# Designing a nanobody against a Photobacterium GIY-YIG protein

The target is a GIY-YIG domain-containing protein from Photobacterium.

Target sequence: MSEQQSDLESSESSLNTEKLWYVYLIRTRSNSLYCGVTVDVERRFKQHQTGKQGAKSLKGKGPLTLAWSECIGNKRQAMQIEYRIKRLVKAKKEALIQGKWQVTSLLDSI

Starting nanobody, numbered sequentially along the chain: EVQLVESGGGVVQPGGSLRLSCVASRITVSLSSYAWYRQTPGNQRDWLATILPDGSTSYADSVKGRFTVSRDNAKNTVYLQMNSLRPEDTALYYCRDVSFGYWGQGTLVTVSS

A model of the two together, with the target as the first chain:
Amino acid sequence: MSEQQSDLESSESSLNTEKLWYVYLIRTRSNSLYCGVTVDVERRFKQHQTGKQGAKSLKGKGPLTLAWSECIGNKRQAMQIEYRIKRLVKAKKEALIQGKWQVTSLLDSI
Amino acid sequence: EVQLVESGGGVVQPGGSLRLSCVASRITVSLSSYAWYRQTPGNQRDWLATILPDGSTSYADSVKGRFTVSRDNAKNTVYLQMNSLRPEDTALYYCRDVSFGYWGQGTLVTVSS
């Protein structure tokens, strides 16, 4: 049975072989921005906040704020977007967070 | 399960005003950035306005001076005040939690005589 009320991940089938990947930006106490990818933004952000399973570069830099996230597609696409976002100057990342430009413009140029 | 519910859409004459509401459940609006978008058939969603957790706001040039985004933390609600409405403002309007990537279902605004 492909539909269960408690957990969609446990009922995966050949029709659901690919999960959707997100790119996200986290803001630190010092106002720096961290970029990552995940299938589950809420869970990953909580891991970063609690420290043990989060990125080493974010350790001790709380309080953290989840500034932005977007559904991209497959893992390869998300990692390509992550790479491009990481190379942007901070003003460009801030403009992305504000909505002044859309991350899909990076997909069009790939 | 997080839900964003937009309301306040409707039919209004050119020059009129509407106030859209976005009520959030299971999340706290003051902890996320919120944005408003609109979409016409066959087109991408257009960004309109954003309010950050610190209360600062930004606007697309097409709505600057006519639309205002605001937040009422006690009601866990984000608003879009739309003034001086034009026929080209006719669209389906969406609220988005920018931080976690949640979208509402949309509320229809029709500006016509």

Every structure and binding outcome here comes from computer prediction, with nothing measured at the bench.

## Design 1: L31I

The nanobody's L31, in CDR1, only grazes target T65. The L31I variant is predicted to bind about as strongly as the starting design, which remains the template. Isoleucine brushes target L66 instead, so one marginal contact seems to replace another.

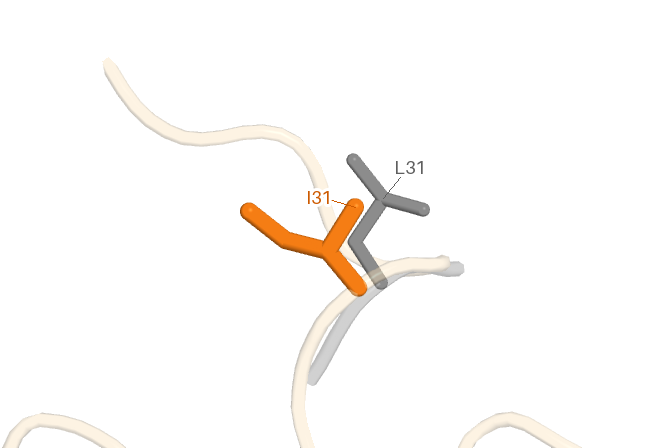
L31I, with no target residue near enough to draw; close-ups show old side chains in gray, new ones in orange and target residues in blue. Each close-up shows one of several predicted models, with close polar atoms joined by dashes; the description keeps to bonds found in a majority of the models.

## Design 2: S99L and F100G

In CDR3, S99 rests against target L66 and hydrogen bonds to its backbone and to S69, while F100 packs against target V41, E42 and L66. This variant's predicted affinity sinks far below the template's.

No reliable binding pose emerges. Losing a hydroxyl and an aromatic ring together could undermine the loop's grip, though their effects can't be separated here.

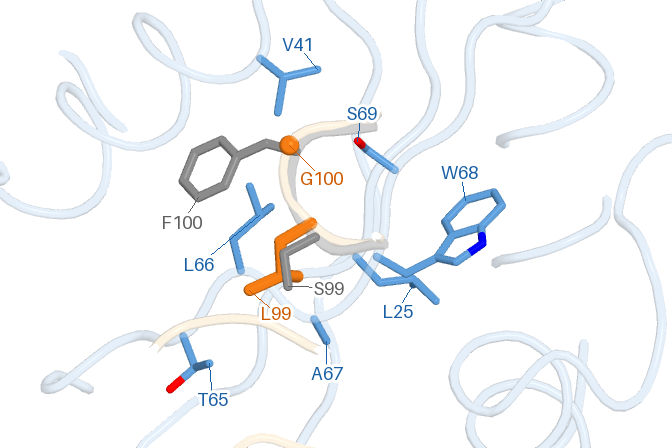
S99L and F100G laid onto the template's pose, near target V41 and L66 through S69.

## Design 3: V98F

V98 in CDR3 sits against target W68 and pairs backbone to backbone with target S69. If the binder takes on V98F, its engagement is expected to be severely impaired.

The complex has no dependable pose. A phenyl ring is probably too bulky for a spot where the two backbones lie so close.

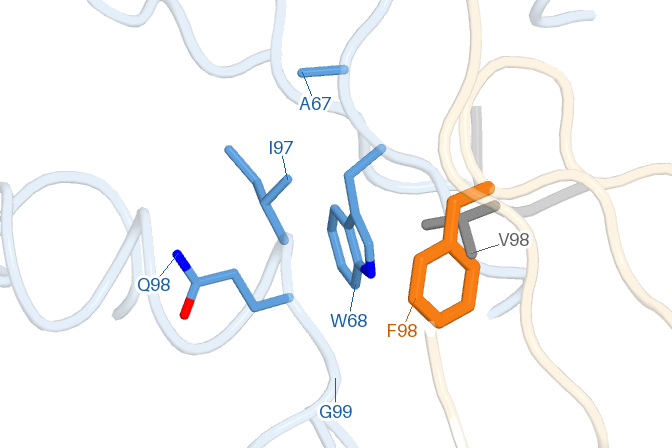
V98F beside target A67, W68, I97 and Q98.

## Design 4: P53I

P53 in CDR2 makes no consistent contact with the target. Predicted binding with P53I improves greatly, and this becomes the template.

I53 just reaches target L66, and the neighboring binder residue L52 now packs against target Q98. These modest contacts hardly explain so large a gain, but removing proline's backbone constraint may let the loop settle better.

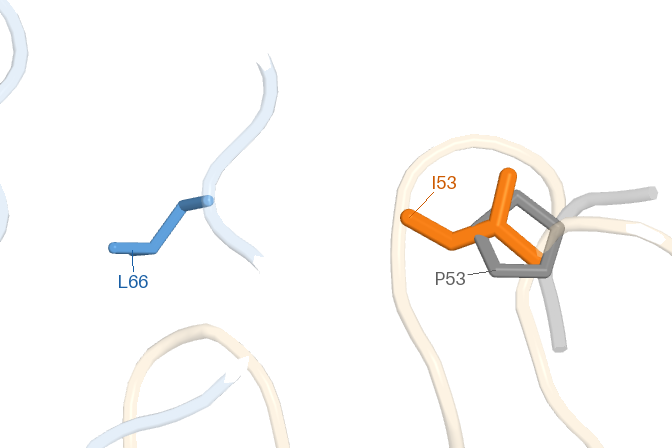
P53I near target L66.

## Design 5: R96Y

R96 in CDR3 forms a salt bridge with target E70 and a hydrogen bond to the backbone of target S69. With R96Y, the template is expected to be the better binder by far.

Tyrosine still hydrogen bonds to E70, but the charge pairing and the S69 bond are gone. The acidic E70 appears to want a positive partner.

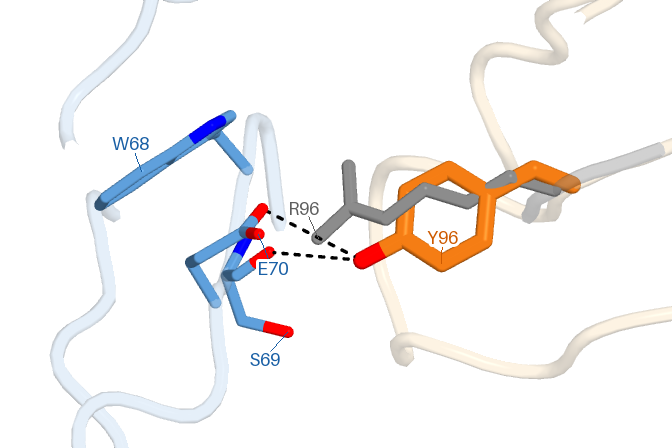
R96Y with target W68, S69 and E70.

## Design 6: S99I and F100M

S99 hydrogen bonds to target L66 and S69, and in this template F100 lies against target E42, F45 and L66. The double variant is predicted to bind much less strongly.

I99 packs against target L66 and A67 but has no hydroxyl to bond with the L66 backbone. M100 misses target F45, and the binder's Y102 loses its hydrogen bond to target E42. Any of these losses could contribute, and a new bond from framework Y37 to target G99 evidently doesn't compensate.

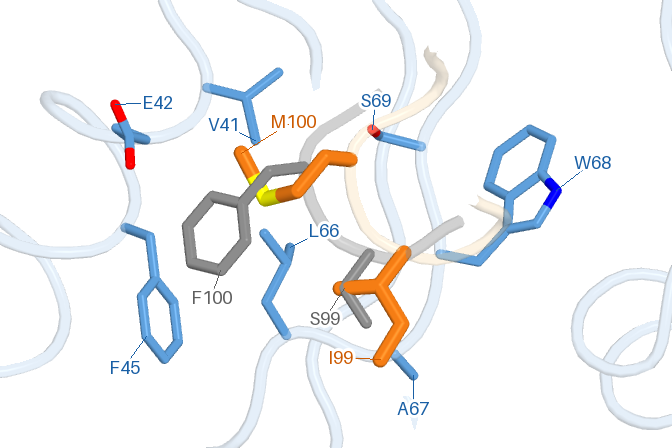
S99I and F100M among target E42, F45, L66 and S69.

## Design 7: L52V and Y102F

L52 packs against target I97 and Q98, while Y102 in CDR3 leans on target E42 and hydrogen bonds to it. The variant's computed affinity falls well below the template's.

Neither replacement keeps a stable contact. Valine is shorter, and phenylalanine lacks the hydroxyl that suits a glutamate, but the pair doesn't show which matters more.

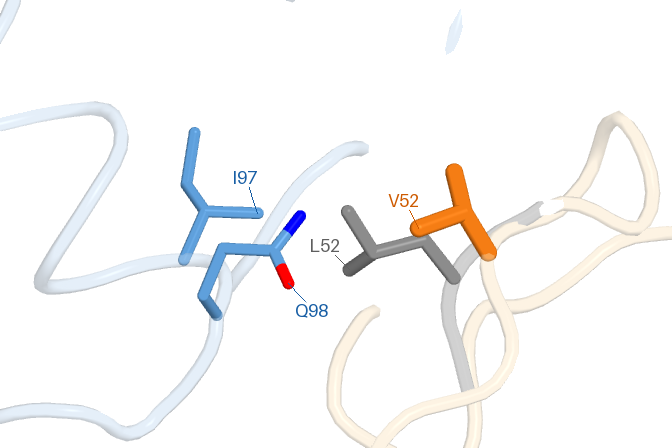
L52V near target I97 and Q98.

## Design 8: S33N

S33 in CDR1 makes only glancing contact with target A67. With S33N, engagement is expected to be enhanced, and the mutation joins the template.

Asparagine hydrogen bonds to the backbone of A67, plausibly because its amide reaches farther than serine's hydroxyl. The binder's I53 also settles against target T65, while L52 eases off target Q98.

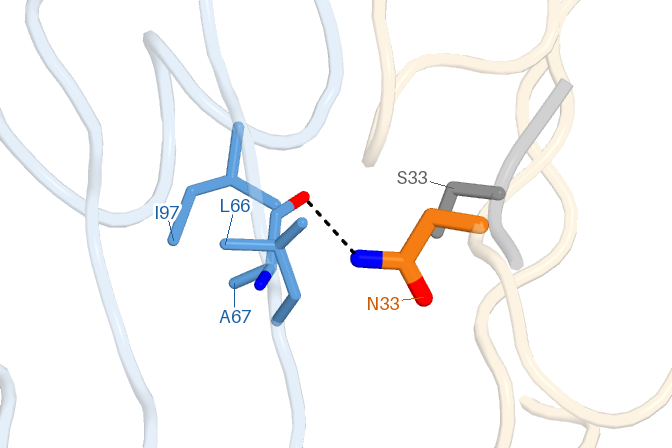
S33N with target L66, A67 and I97.

## Design 9: S58E and S99Q

S58 in CDR2 skims target Q98 and K100, and S99 holds target L66 and S69. Modelled binding with S58E and S99Q worsens sharply.

E58 makes a salt bridge with target K100, and Q99 keeps serine's hydrogen bonds. However, the binder's N33, T50 and I53 lose contacts with target A67, Q98 and T65, respectively. Despite added backbone bonds elsewhere, the nanobody may be sitting less well overall, and either mutation could be responsible.

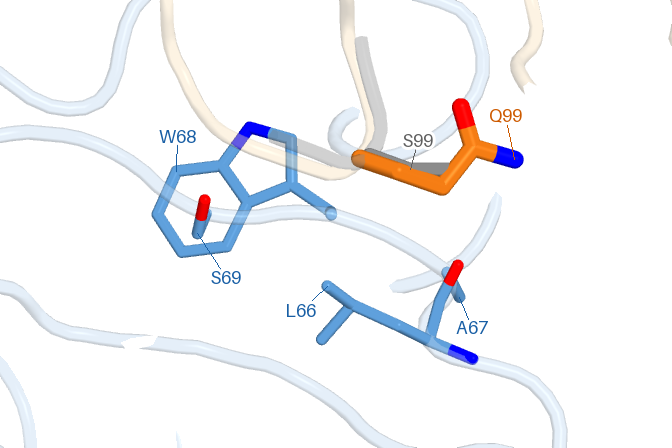
S99Q along target L66 through S69.

## Design 10: N33H and S58G

N33 hydrogen bonds to the backbone of target A67, while S58 lightly touches target Q98 and K100. The variant is predicted to roughly match the template, so neither mutation is kept.

H33 packs against A67 in place of the hydrogen bond, and G58 makes no lasting contact. The binder's I53 leaves target T65 as its R45 gains a backbone bond to target Q102. These exchanges may simply cancel out.

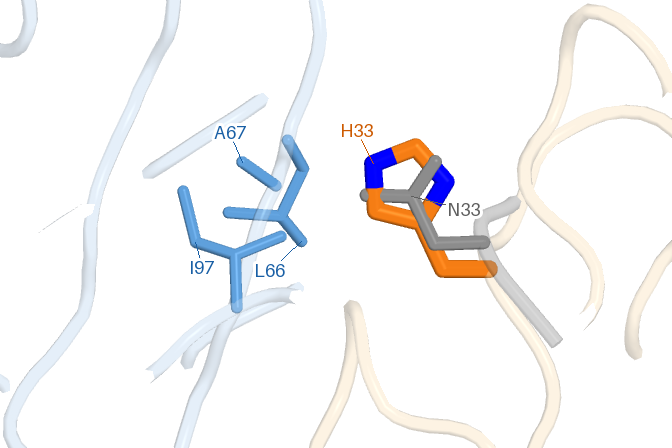
N33H beside target L66, A67 and I97.

## Design 11: V98I and G101N

V98 packs against target W68, and G101 in CDR3 scarcely meets target S69. This variant is predicted to bind more strongly, and both mutations enter the template.

I98 keeps the W68 contact and the backbone pairing with S69, and it also reaches target I97 and Q98. N101 lies against target S69 and E70. The binder's Y37 gains a hydrogen bond to target G99, while R96 loses its bond to S69. Both larger side chains seem to fill spare room, so neither gets sole credit.

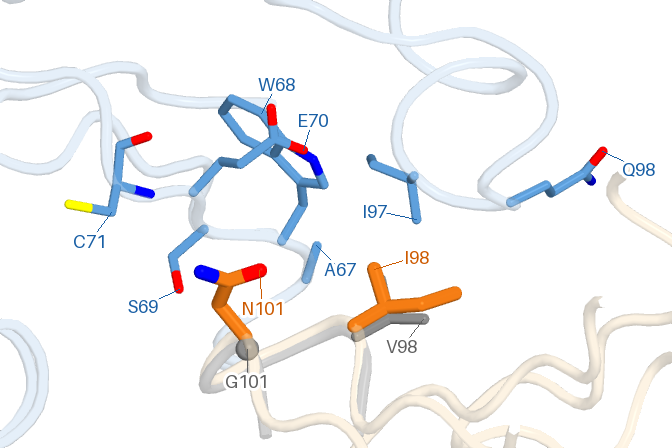
V98I and G101N with target W68, S69, E70, I97 and Q98.

## Design 12: N33I and N101Q

N33 bonds to the backbone of target A67, and N101 rests on target S69 and E70. The variant's predicted affinity drops far beneath the template's.

No trustworthy pose is found. Isoleucine's side chain cannot hydrogen bond and glutamine may be too long, but neither explanation is tested alone.

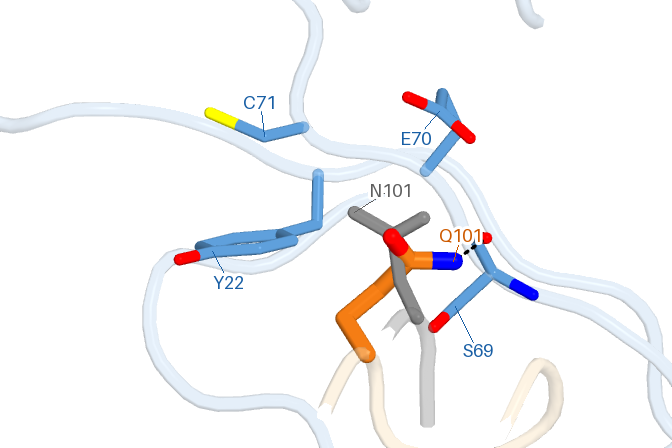
N101Q near target Y22, S69, E70 and C71.

## Design 13: I98T and S99P

I98 packs against target W68, I97 and Q98, next to S99 and its bonds to target L66 and S69. If the binder takes on both mutations, its engagement is expected to be impaired.

The smaller, polar T98 keeps the backbone pairing with S69 but loses all that packing, and P99 drops the hydrogen bond to L66. Framework residues Y37 and W47 also lose bonds to target G99 and Q98. The losses seem to outweigh gains at binder S58, R96 and F100.

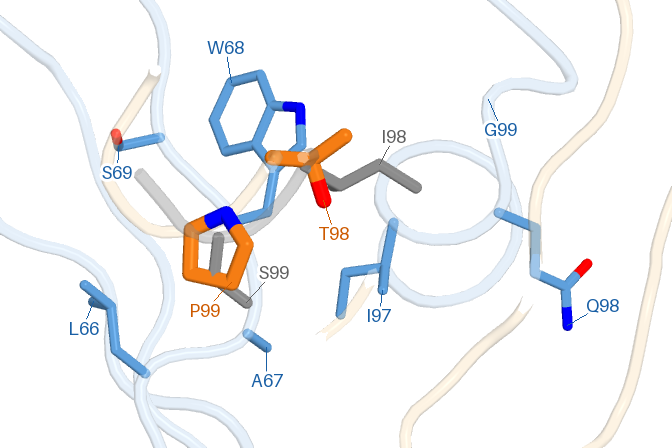
I98T and S99P among target L66, W68, S69, I97 and Q98.

## Design 14: S99L

This time S99, with its hydrogen bonds to target L66 and S69, changes alone. Predicted binding with S99L worsens dramatically.

Leucine touches target L66, A67 and W68 but forfeits the L66 hydrogen bond. The binder's I98 loses its W68 packing, and both positions lose their backbone pairing with S69. The extra bulk probably pries the loop from the target's strand, which could also help explain design 2.

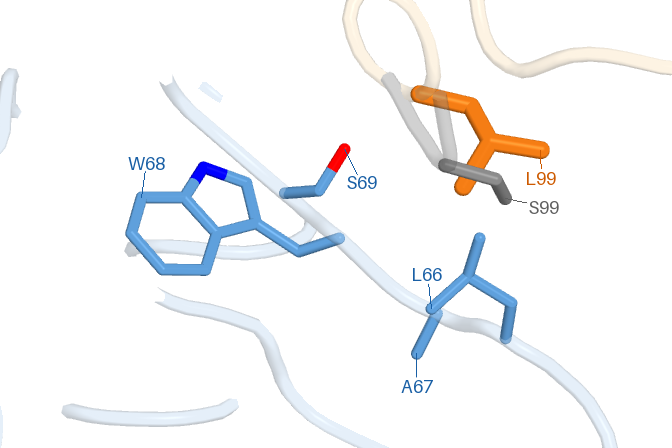
S99L against target L66 through S69.

## Design 15: L52S

By now L52 only brushes target I97 and Q98. The L52S variant is expected to bind about as well as the template, which stays unchanged.

Serine makes no regular contact, and there was apparently little left to lose. This doesn't settle design 7, where L52 began more firmly packed.

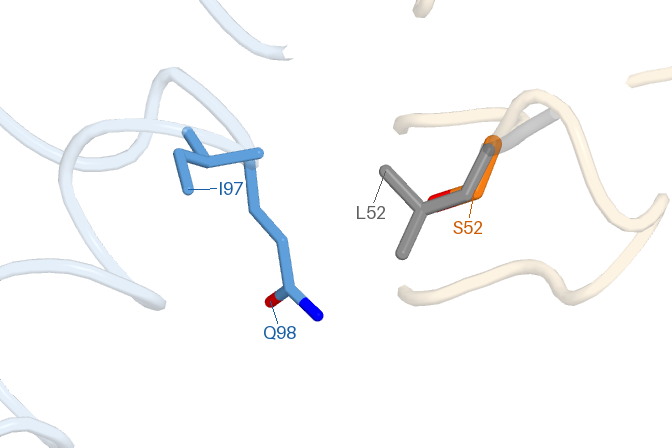
L52S near target I97 and Q98.

## Design 16: S99P

S99 again starts out bonded to target L66 and S69. The S99P variant is predicted to bind less strongly.

Proline keeps the bonds to S69 and packs against target L66 and A67, but it cannot donate a hydrogen bond to the L66 backbone. The binder's N33 and I53 also lose their hold on target A67 and T65, though R96 regains its S69 bond. This mutation alone may account for much of design 13's decline.

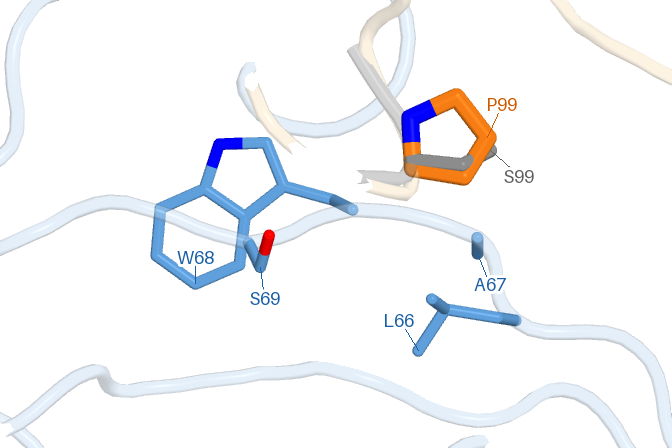
S99P beside target L66 through S69.

## What this target wants

The best design is design 11, which carries S33N, P53I, V98I and G101N. It has a confidently modelled interface and is predicted to bind far better than the starting nanobody.

Final sequence: EVQLVESGGGVVQPGGSLRLSCVASRITVSLSNYAWYRQTPGNQRDWLATILIDGSTSYADSVKGRFTVSRDNAKNTVYLQMNSLRPEDTALYYCRDISFNYWGQGTLVTVSS

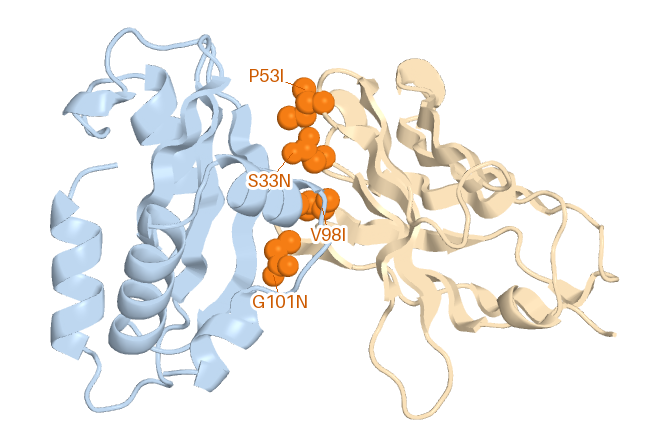
The final complex, with the target in pale blue, the binder in pale orange and the mutated side chains as orange spheres.

The predictions favor a CDR3 that pairs closely with the target strand running from T65 to C71. Binder position 96 suits a positive charge facing target E70, and 98 a medium-sized aliphatic side chain against target W68, I97 and Q98. Position 99 suits a small hydrogen bond donor, as every design that replaces its serine fares worse. F100 covers target V41, E42 and L66, and N101 fits against target S69 and E70, though neither position is tested alone.

Around that core, the predictions favor asparagine at binder position 33 to reach the backbone of target A67, and isoleucine over proline at 53, beside target T65. The binder's Y37, W47 and T50 hydrogen bond to the target backbone at Q98 and G99. Binder positions 31 and 52 look more forgiving, at least where their contacts are faint.

The predictions argue against an aromatic ring at binder position 98, bulk or proline at 99, and losing the charge at 96. Even an attractive new contact, such as a salt bridge to target K100, is no guarantee of a gain when established contacts slip.